# Swap by swap: a minibinder against adenylylsulfate kinase

The target is adenylylsulfate kinase: MIVVICGPPGAGKTSIATRLRQALVLEYPTHTISLFHSDDYSRRTYERLYEEVRETGCDEIAIVDGTFYRRRWQTRFRSLSDVRVRFVYVTASLETCLARNRARAEADRIDEQGVHVVYREFSEPAADVRIDTDECSVSEAVERVVAAVRTWM

The starting minibinder: MNLSPEERRKIRDMLRFLRQHFDAAADMTEEDLARYLMNSGASSFDAGFEQLVRILRDIDDASQ

This is the structural model for those sequences.
Amino acid sequence: MIVVICGPPGAGKTSIATRLRQALVLEYPTHTISLFHSDDYSRRTYERLYEEVRETGCDEIAIVDGTFYRRRWQTRFRSLSDVRVRFVYVTASLETCLARNRARAEADRIDEQGVHVVYREFSEPAADVRIDTDECSVSEAVERVVAAVRTWM
Amino acid sequence: MNLSPEERRKIRDMLRFLRQHFDAAADMTEEDLARYLMNSGASSFDAGFEQLVRILRDIDDASQ
């Protein structure tokens, strides 16, 4: 299974994805649980993420953390025929996204105009789960995603 | 080119975004982006960046 954690920069994706991996390792001890962050790639990020997960097997859960704001990448991942793909859309207000991006380590921060671009131009995904981190904690978000994974397994 | 430390950080952060999301930007350097923004004719670096995002998107979409 591939679980895509998508949404604007600063929405809380990485915190949710990191804790989701920890929770799924405990719940599915016979599965290999992997986590891939878009921020770990300097270029051709979504091509490289796709190559990392395209051969994910039935005994694996691959968590992918990235904006996925362009529809072409959402469509490409959904087109994988031999693996289940599920989208978790993580959002917050623009003000919250900007504030959290400013608070990032310098190596992980993007320019604020990039936050505006993603927030404005995001193709709304047909997401299996929607999380608003202005309205719930990271812990509550992780519990909701774990509950959804139980239904997809 | 005489860029402040703050302007260089901004260009670096802009380039990180572009290289992540656009294949056409894969080999772009900080100096390439700085030169583009200084010569874009746009009212600000942010406006020039917005123009460049549209260009790179169109290039990538045309190559598919």
């Amino acid at each position: 299974m591939i679980v895509v954690i998508c949404g604007p920069p600063g929405a809380g994706k990485t915190s949710i994805a990191t804790r989701l991996r920890q929770a799924l390792v405990l719940e599915y001890p016979t599965h290999t649980i992997s986590l891939f962050h878009s921020d770990d790639y300097s270029r051709r990020t979504y091509e490289r993420l796709y190559e990392e997960v395209r051969e994910t097997g039935c005994d694996e859960i691959a968590i992918v953390d990235g904006t996925f704001y362009r529809r072409r990448w959402q469509t490409r991942f959904r087109s994988l025929s031999d693996v289940r793909v599920r989208f978790v859309y993580v959002t917050a207000s623009l003000e919250t996204c900007l504030a959290r991006n400013r608070a990032r380590a310098e190596a992980d921060r993007i320019d604020e105009q990039g936050v505006h671009v993603v927030y404005r131009e995001f193709s709304e995904p047909a997401a299996d789960v929607r999380i608003d981190t202005d309205e719930c904690s990271v812990s509550e978000a992780v519990e909701r995603v774990v509950a959804a994974v139980r239904t997809w397994m | 080119m005489n860029l402040s430390p703050e302007e260089r950080r901004k260009i670096r952060d802009m380039l990180r975004f572009l290289r992540q999301h656009f294949d056409a930007a894969a080999d772009m350097t900080e100096e390439d982006l700085a030169r583009y923004l200084m010569n874009s004719g746009a009212s600000s670096f942010d406006a020039g960046f917005e123009q460049l995002v549209r260009i790179l998107r169109d290039i990538d979409d045309a190559s598919q």

Every structure and every effect on binding described here comes from computation, not experiment.

## 1. Asp13 to Asn, Ala26 to Leu, Arg57 to Trp

The binder's Asp13, in helix 1, rests against target Asp111. Its loop residue Ala26 touches target Arg43 and Arg44, and its Arg57, in helix 3, forms a salt bridge with target Glu121.

With these swaps in place, predicted binding falls sharply. No reliable bound arrangement emerges. Added bulk or altered charge could be responsible, but no single swap can be blamed.

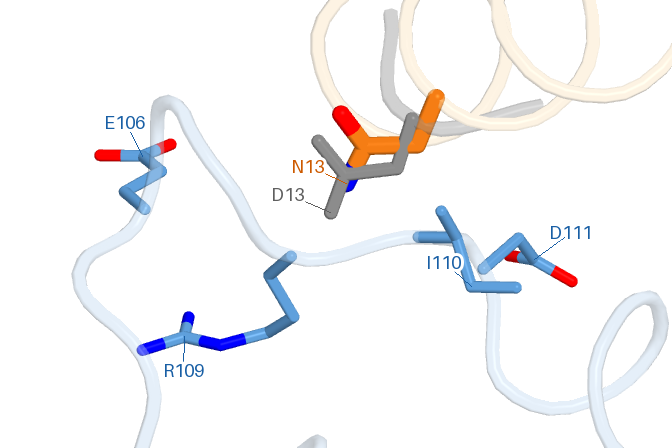
Asp13 to Asn, with the old side chain gray, the new one orange, and target Glu106, Arg109, Ile110 and Asp111 blue. Here and below, any dashes link polar atoms that lie close in one sampled model; some don't hold up in repeat predictions, and the text doesn't count them.

## 2. Phe17 to Tyr, Asp60 to Leu, Gln64 to Phe

In helix 1, binder Phe17 nestles among target Tyr69, Gly114, Val117 and Val118. Near the binder's tail, Asp60 pairs with target Arg70, and Gln64 touches target Arg72.

Once these swaps are made, the modelled interaction is badly undermined, and the binder's placement becomes uncertain. One possible cause is the polar hydroxyl introduced into a largely hydrophobic patch.

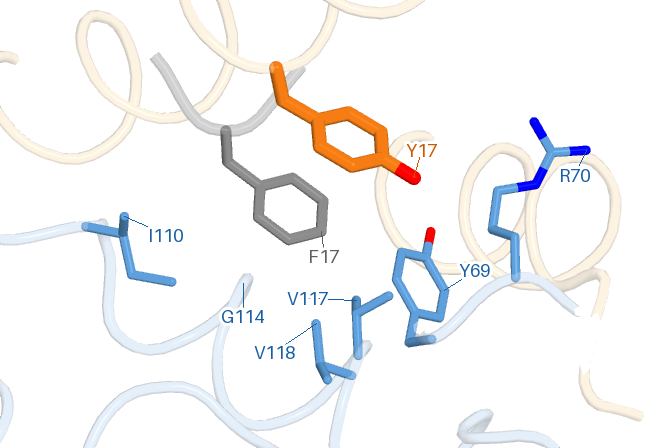
Phe17 to Tyr, overlaid on the earlier pose, near target Tyr69, Gly114, Val117 and Val118.

## 3. Lys10 to Arg, Arg19 to Gln, Glu50 to Tyr

On the binder's helix 1, Lys10 pairs with target Asp111 and Arg19 leans on target Arg43. On helix 3, Glu50 hydrogen-bonds to target Gln113 and pairs with target Arg120.

Put simply, this trio is predicted to make the binder stick far less tightly. Tyrosine cannot keep a salt bridge, which may matter, but there is no trustworthy complex to inspect.

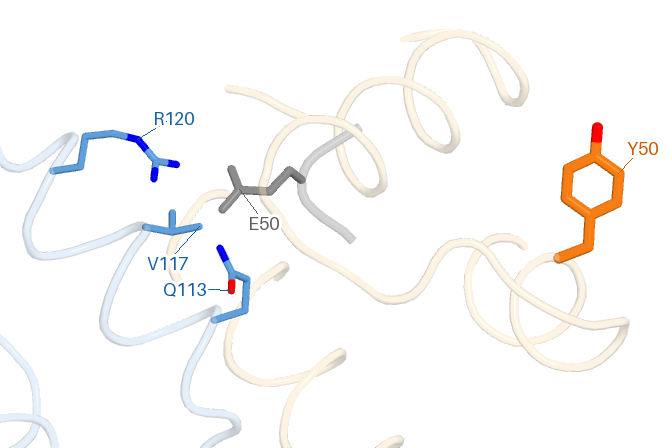
Glu50 to Tyr, overlaid on the earlier pose, beside target Gln113, Val117 and Arg120.

## 4. Asp13 to Gly, Arg19 to His, Asp27 to Glu

Binder Asp13 sits against another acid, target Asp111. Binder Arg19 lies along target Arg43, which forms a salt bridge with Asp27 in the binder's loop.

With these swaps in place, predicted binding rises, and all three enter the running best. Gly13 makes a backbone-to-backbone hydrogen bond with target Asp111, His19 keeps its predecessor's contacts, and Glu27 only grazes target Arg43. Binder Arg16 also gains a salt bridge to target Asp108 and packing against target Ile110. Removing the side chain at 13 may let helix 1 settle closer, though that swap is not tested alone.

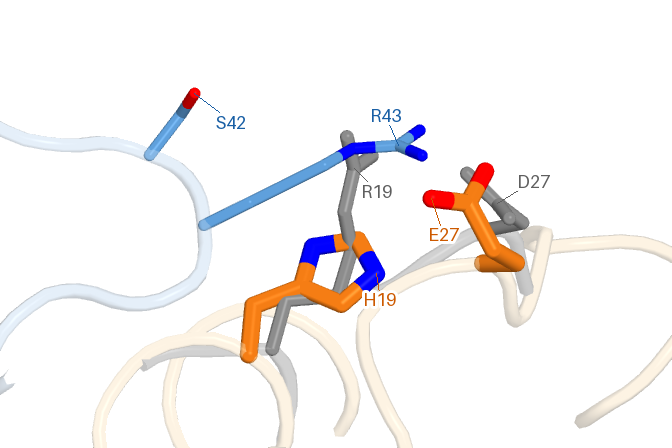
Arg19 to His and Asp27 to Glu, beside target Ser42 and Arg43.

## 5. Arg9 to Asn

Early in helix 1, binder Arg9 just brushes target Glu106.

Once the swap is made, the computed interaction is about as strong as in the running best, which stays unchanged. Asn9 makes similarly faint contact, suggesting that this position contributes little. Binder Arg16 loses a salt bridge to target Asp39 without evident cost.

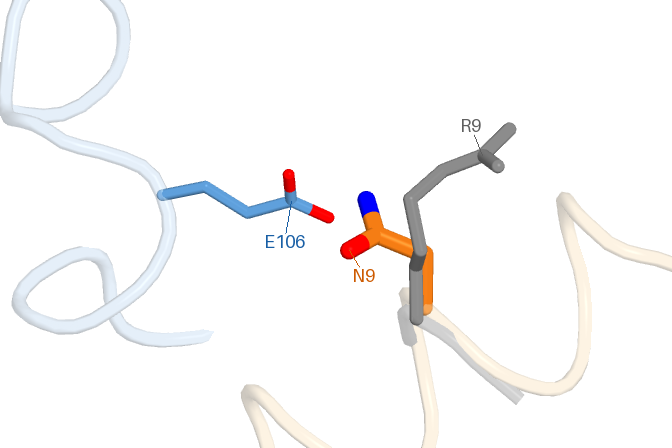
Arg9 to Asn, near target Glu106.

## 6. Asp23 to Glu

The binder's loop residue Asp23 lies close to a like charge, target Glu47.

The longer acid is expected to make the binder stick much as before, and it is not kept. Glu23 reaches target Arg72 for a salt bridge and target Trp73 for a hydrogen bond, but it also presses against target Glu47. Repulsion may cancel the gains.

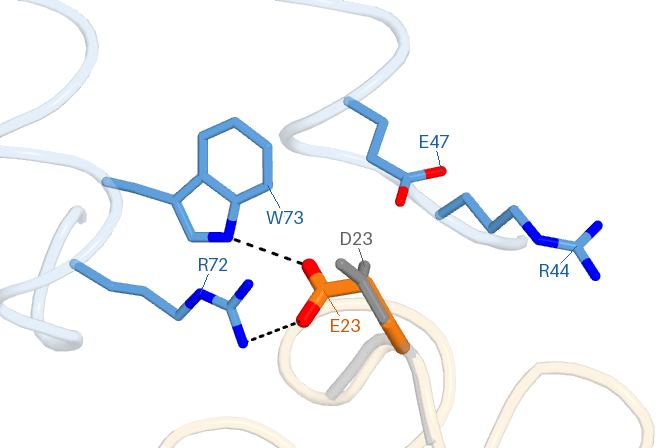
Asp23 to Glu, among target Arg44, Glu47, Arg72 and Trp73.

## 7. Phe22 to His, Phe45 to Pro, Asp60 to Glu

Binder Phe22, in the loop, rests on target Arg70. In the binder's helix 3, Phe45 has no lasting target contact, while Asp60 pairs with target Arg70 and Arg72.

With these swaps in place, predicted binding stays about level, so the running best stands. His22 still touches target Arg70 and adds a hydrogen bond to target Tyr69. Pro45 stays off the interface, and Glu60 pairs only with target Arg70. Binder Arg16 loses salt bridges, so gains and losses may balance.

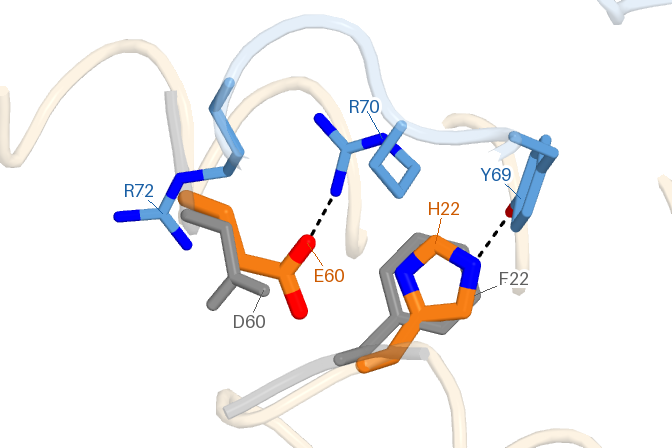
Phe22 to His and Asp60 to Glu, with target Tyr69, Arg70 and Arg72.

## 8. His21 to Glu

At the end of helix 1, binder His21 touches target Tyr69 and hydrogen-bonds to target Thr67, with a backbone hydrogen bond to target Arg70.

Once this swap is made, the modelled interaction is strengthened, and Glu21 joins the running best. It loses the bond to target Arg70 but keeps the other contacts and now also packs against target Thr67. A carboxylate probably makes a better partner for that threonine, and the nearby arginine may welcome its charge.

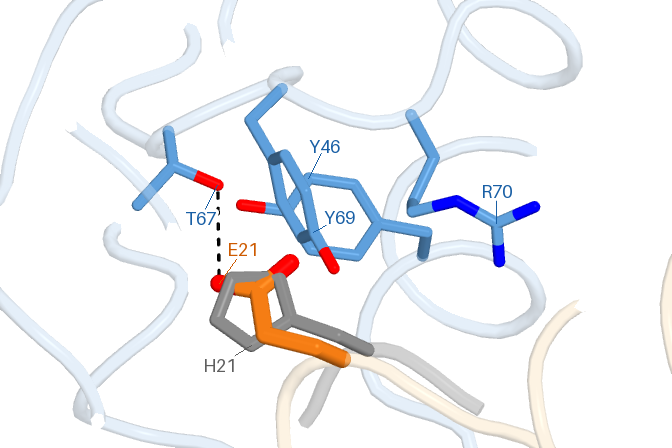
His21 to Glu, among target Tyr46, Thr67, Tyr69 and Arg70.

## 9. Phe17 to Val, Glu21 to Asp

Both swaps shorten side chains on helix 1. Binder Phe17 covers target Ile110, Gly114, Val117 and Val118, while binder Glu21 bonds to target Thr67.

Put simply, the pair is predicted to make the binder stick much less tightly. Val17 reaches only target Ile110, and Asp21 touches target Tyr69 but loses the threonine. Both seem too short, although their effects cannot be separated.

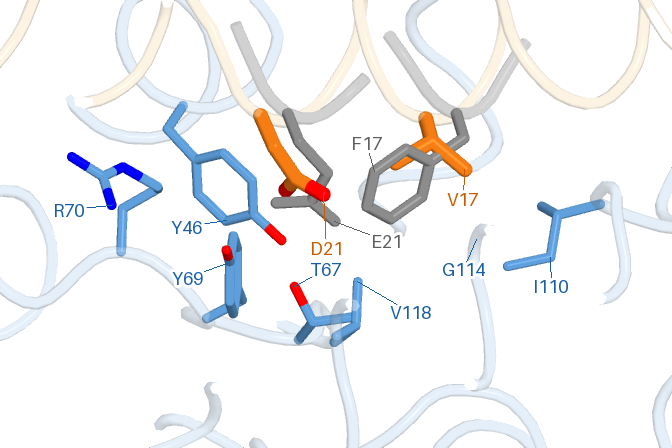
Phe17 to Val and Glu21 to Asp, near target Thr67, Tyr69, Ile110, Gly114 and Val118.

## 10. Phe49 to Tyr

Binder Phe49, in helix 3, lies against Gln113 and Gly114 on a target helix.

With tyrosine in place, predicted binding falls steeply. The new ring contacts only target Gln113. Since the sole chemical difference is a hydroxyl, this spot probably lacks either the room or a hydrogen-bond partner for it.

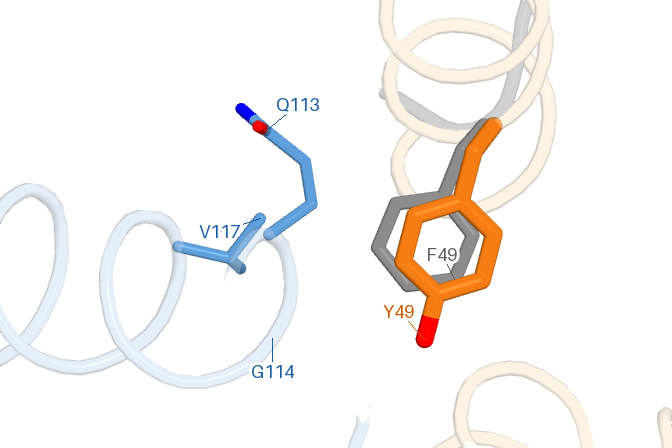
Phe49 to Tyr, beside target Gln113, Gly114 and Val117.

## 11. Asp46 to Asn, Arg57 to Glu

On the binder's helix 3, Asp46 touches target Gln113 and sits near the like-charged target Asp111. Binder Arg57 now rests against target Arg70.

Once both swaps are made, the computed interaction is severely undermined. Each looks as though it should ease a charge repulsion, and without a dependable complex, the contacts cannot explain the loss.

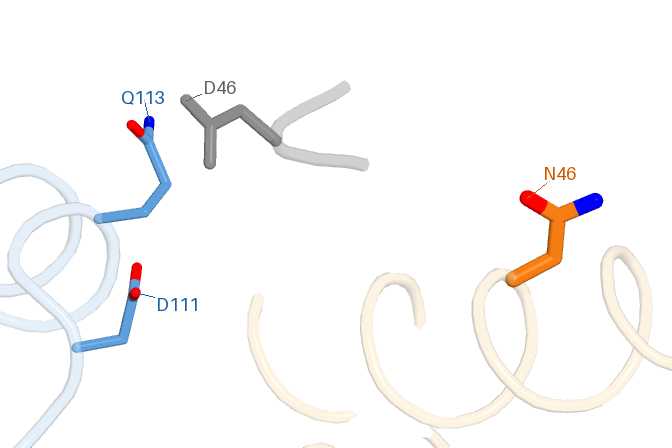
Asp46 to Asn, overlaid on the earlier pose, near target Asp111 and Gln113.

## 12. Arg9 to Lys, Lys10 to Asn, Asp60 to Ala

Binder Arg9 touches target Glu106. Binder Lys10 and Asp60 form salt bridges with target Asp111 and Arg72, respectively.

These swaps are expected to make the binder stick far less tightly, and it finds no convincing position on the target. Neutralizing Lys10 and Asp60 is the likelier cause, since position 9 tolerates a bigger change in trial 5.

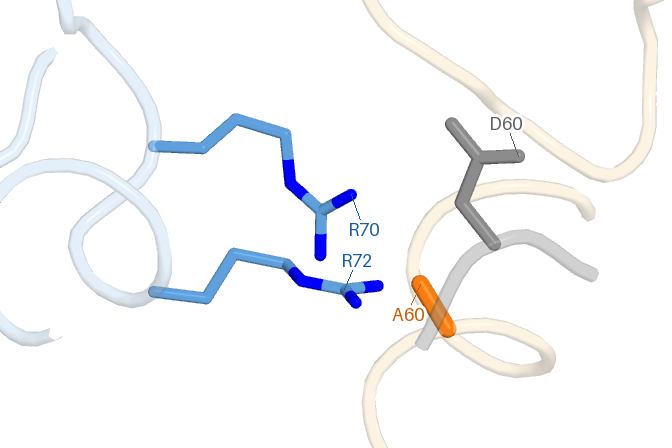
Asp60 to Ala, near target Arg70 and Arg72.

## 13. Phe22 to Ser, Phe49 to Leu

Two binder rings are replaced: Phe22, which lies on target Arg70, and Phe49, which meets target Gln113 and Gly114.

With the smaller residues in place, predicted binding falls a long way. Ser22 has no persistent target contact, and Leu49 touches only target Gln113. Lost aromatic packing at either site could account for the drop.

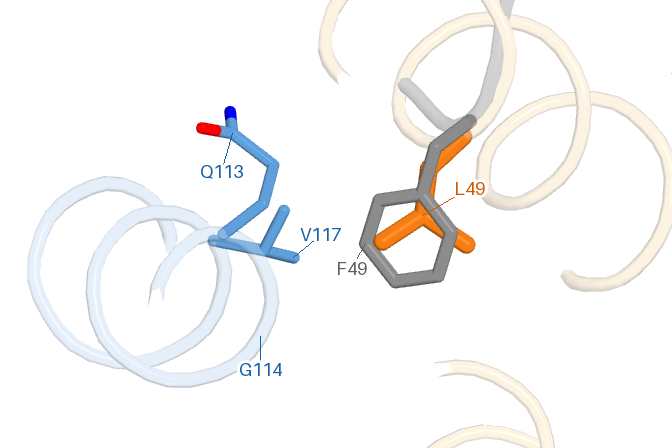
Phe49 to Leu, beside target Gln113, Gly114 and Val117.

## 14. Glu50 to Asp, Arg57 to Glu

In helix 3, binder Glu50 bonds to target Gln113 and Arg120, while binder Arg57 lies against the similarly positive target Arg70.

Once these swaps are made, the modelled interaction is strengthened, and both pass into the running best. Asp50 keeps the same partners. Glu57 forms a salt bridge and a backbone hydrogen bond with target Arg70 and hydrogen-bonds to target Tyr69, despite lying near target Glu121. Binder Phe49 trades target Gly114 for Val117, which binder Val53 now touches too.

The charge reversal is a plausible source of the gain, but it also appears in trial 11, so the accompanying swap evidently matters.

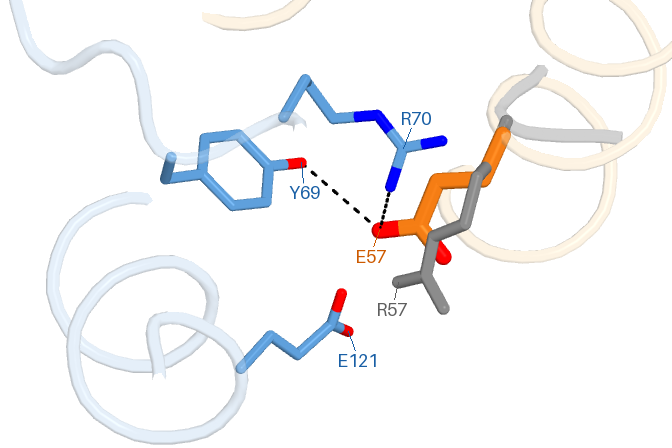
Arg57 to Glu, with target Tyr69, Arg70 and Glu121.

## 15. Glu21 to Phe

Binder Glu21 hydrogen-bonds to target Thr67 and lies against target Tyr69.

Put simply, phenylalanine here is predicted to make the binder stick less tightly. The ring spreads across target Tyr46, Thr67, Tyr69 and Arg70 but cannot make the hydrogen bond, and binder Gln20 loses its own bond to target Asp39. Broader packing apparently does not repay those polar losses.

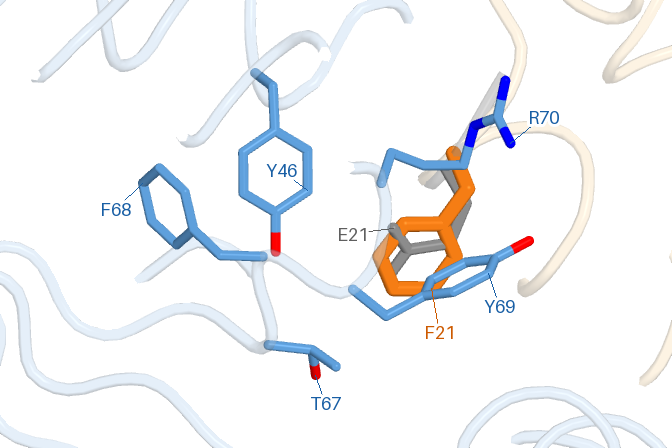
Glu21 to Phe, among target Tyr46, Thr67, Phe68, Tyr69 and Arg70.

## 16. Arg9 to Lys, Arg12 to Tyr, Phe17 to Ala

On the binder's helix 1, Arg9 skims target Glu106 and Arg12 forms a salt bridge with it. Binder Phe17 fills the patch of target Tyr69, Ile110, Gly114, Val117 and Val118.

With these swaps in place, predicted binding falls drastically, leaving no credible complex. Emptying the hydrophobic patch is a likely cause, though the lost salt bridge may contribute.

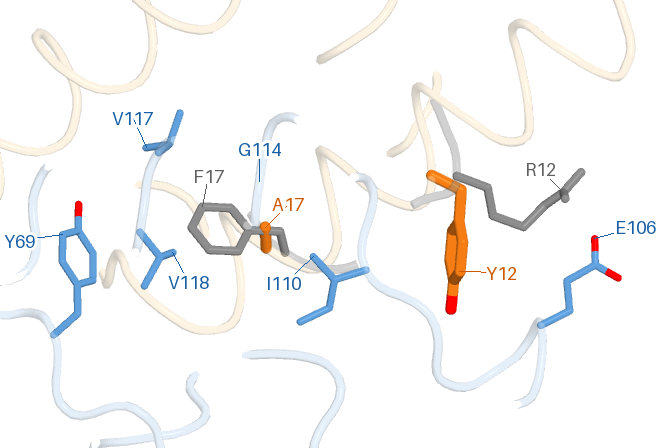
Phe17 to Ala and Arg12 to Tyr, near target Tyr69, Glu106, Ile110, Val117 and Val118.

## What this target wants

The best design overall comes from trial 14: MNLSPEERRKIRGMLRFLHQEFDAAAEMTEEDLARYLMNSGASSFDAGFDQLVRILEDIDDASQ

It carries Asp13 to Gly, Arg19 to His, His21 to Glu, Asp27 to Glu, Glu50 to Asp and Arg57 to Glu. Its interface is modelled with confidence, and its predicted binding is far better than the starting design's.

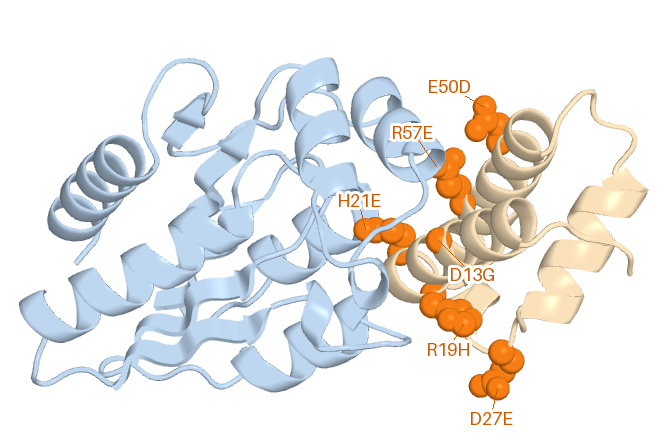
The final complex, with the target pale blue, the binder pale orange, and side chains that differ from the start as orange spheres.

The predictions favor phenylalanine at binder positions 17 and 49, packed against the target helix from Gln113 to Val118. The evidence is cleanest at 49, where adding a hydroxyl alone is very costly. Every replacement at 17 also fares poorly, though always alongside other swaps.

Around those rings, they favor well-matched polar groups. Glutamate at binder position 21, bonded to target Thr67, beats both histidine and phenylalanine. Binder acids at 50, 57, 60 and 61 face target Arg120, Arg70 and Arg72, while binder Lys10, Arg12 and Arg16 meet target Asp111, Glu106 and Asp108. Glycine at 13 appears to suit a close backbone approach, although it, like Glu57, is supported only as part of a group.

The changes to avoid, according to these predictions, are shrinking the two rings or making them polar, trading the hydrogen bond at 21 for bulk, and probably neutralizing the surrounding salt bridges. Extra contacts alone do not guarantee better predicted binding.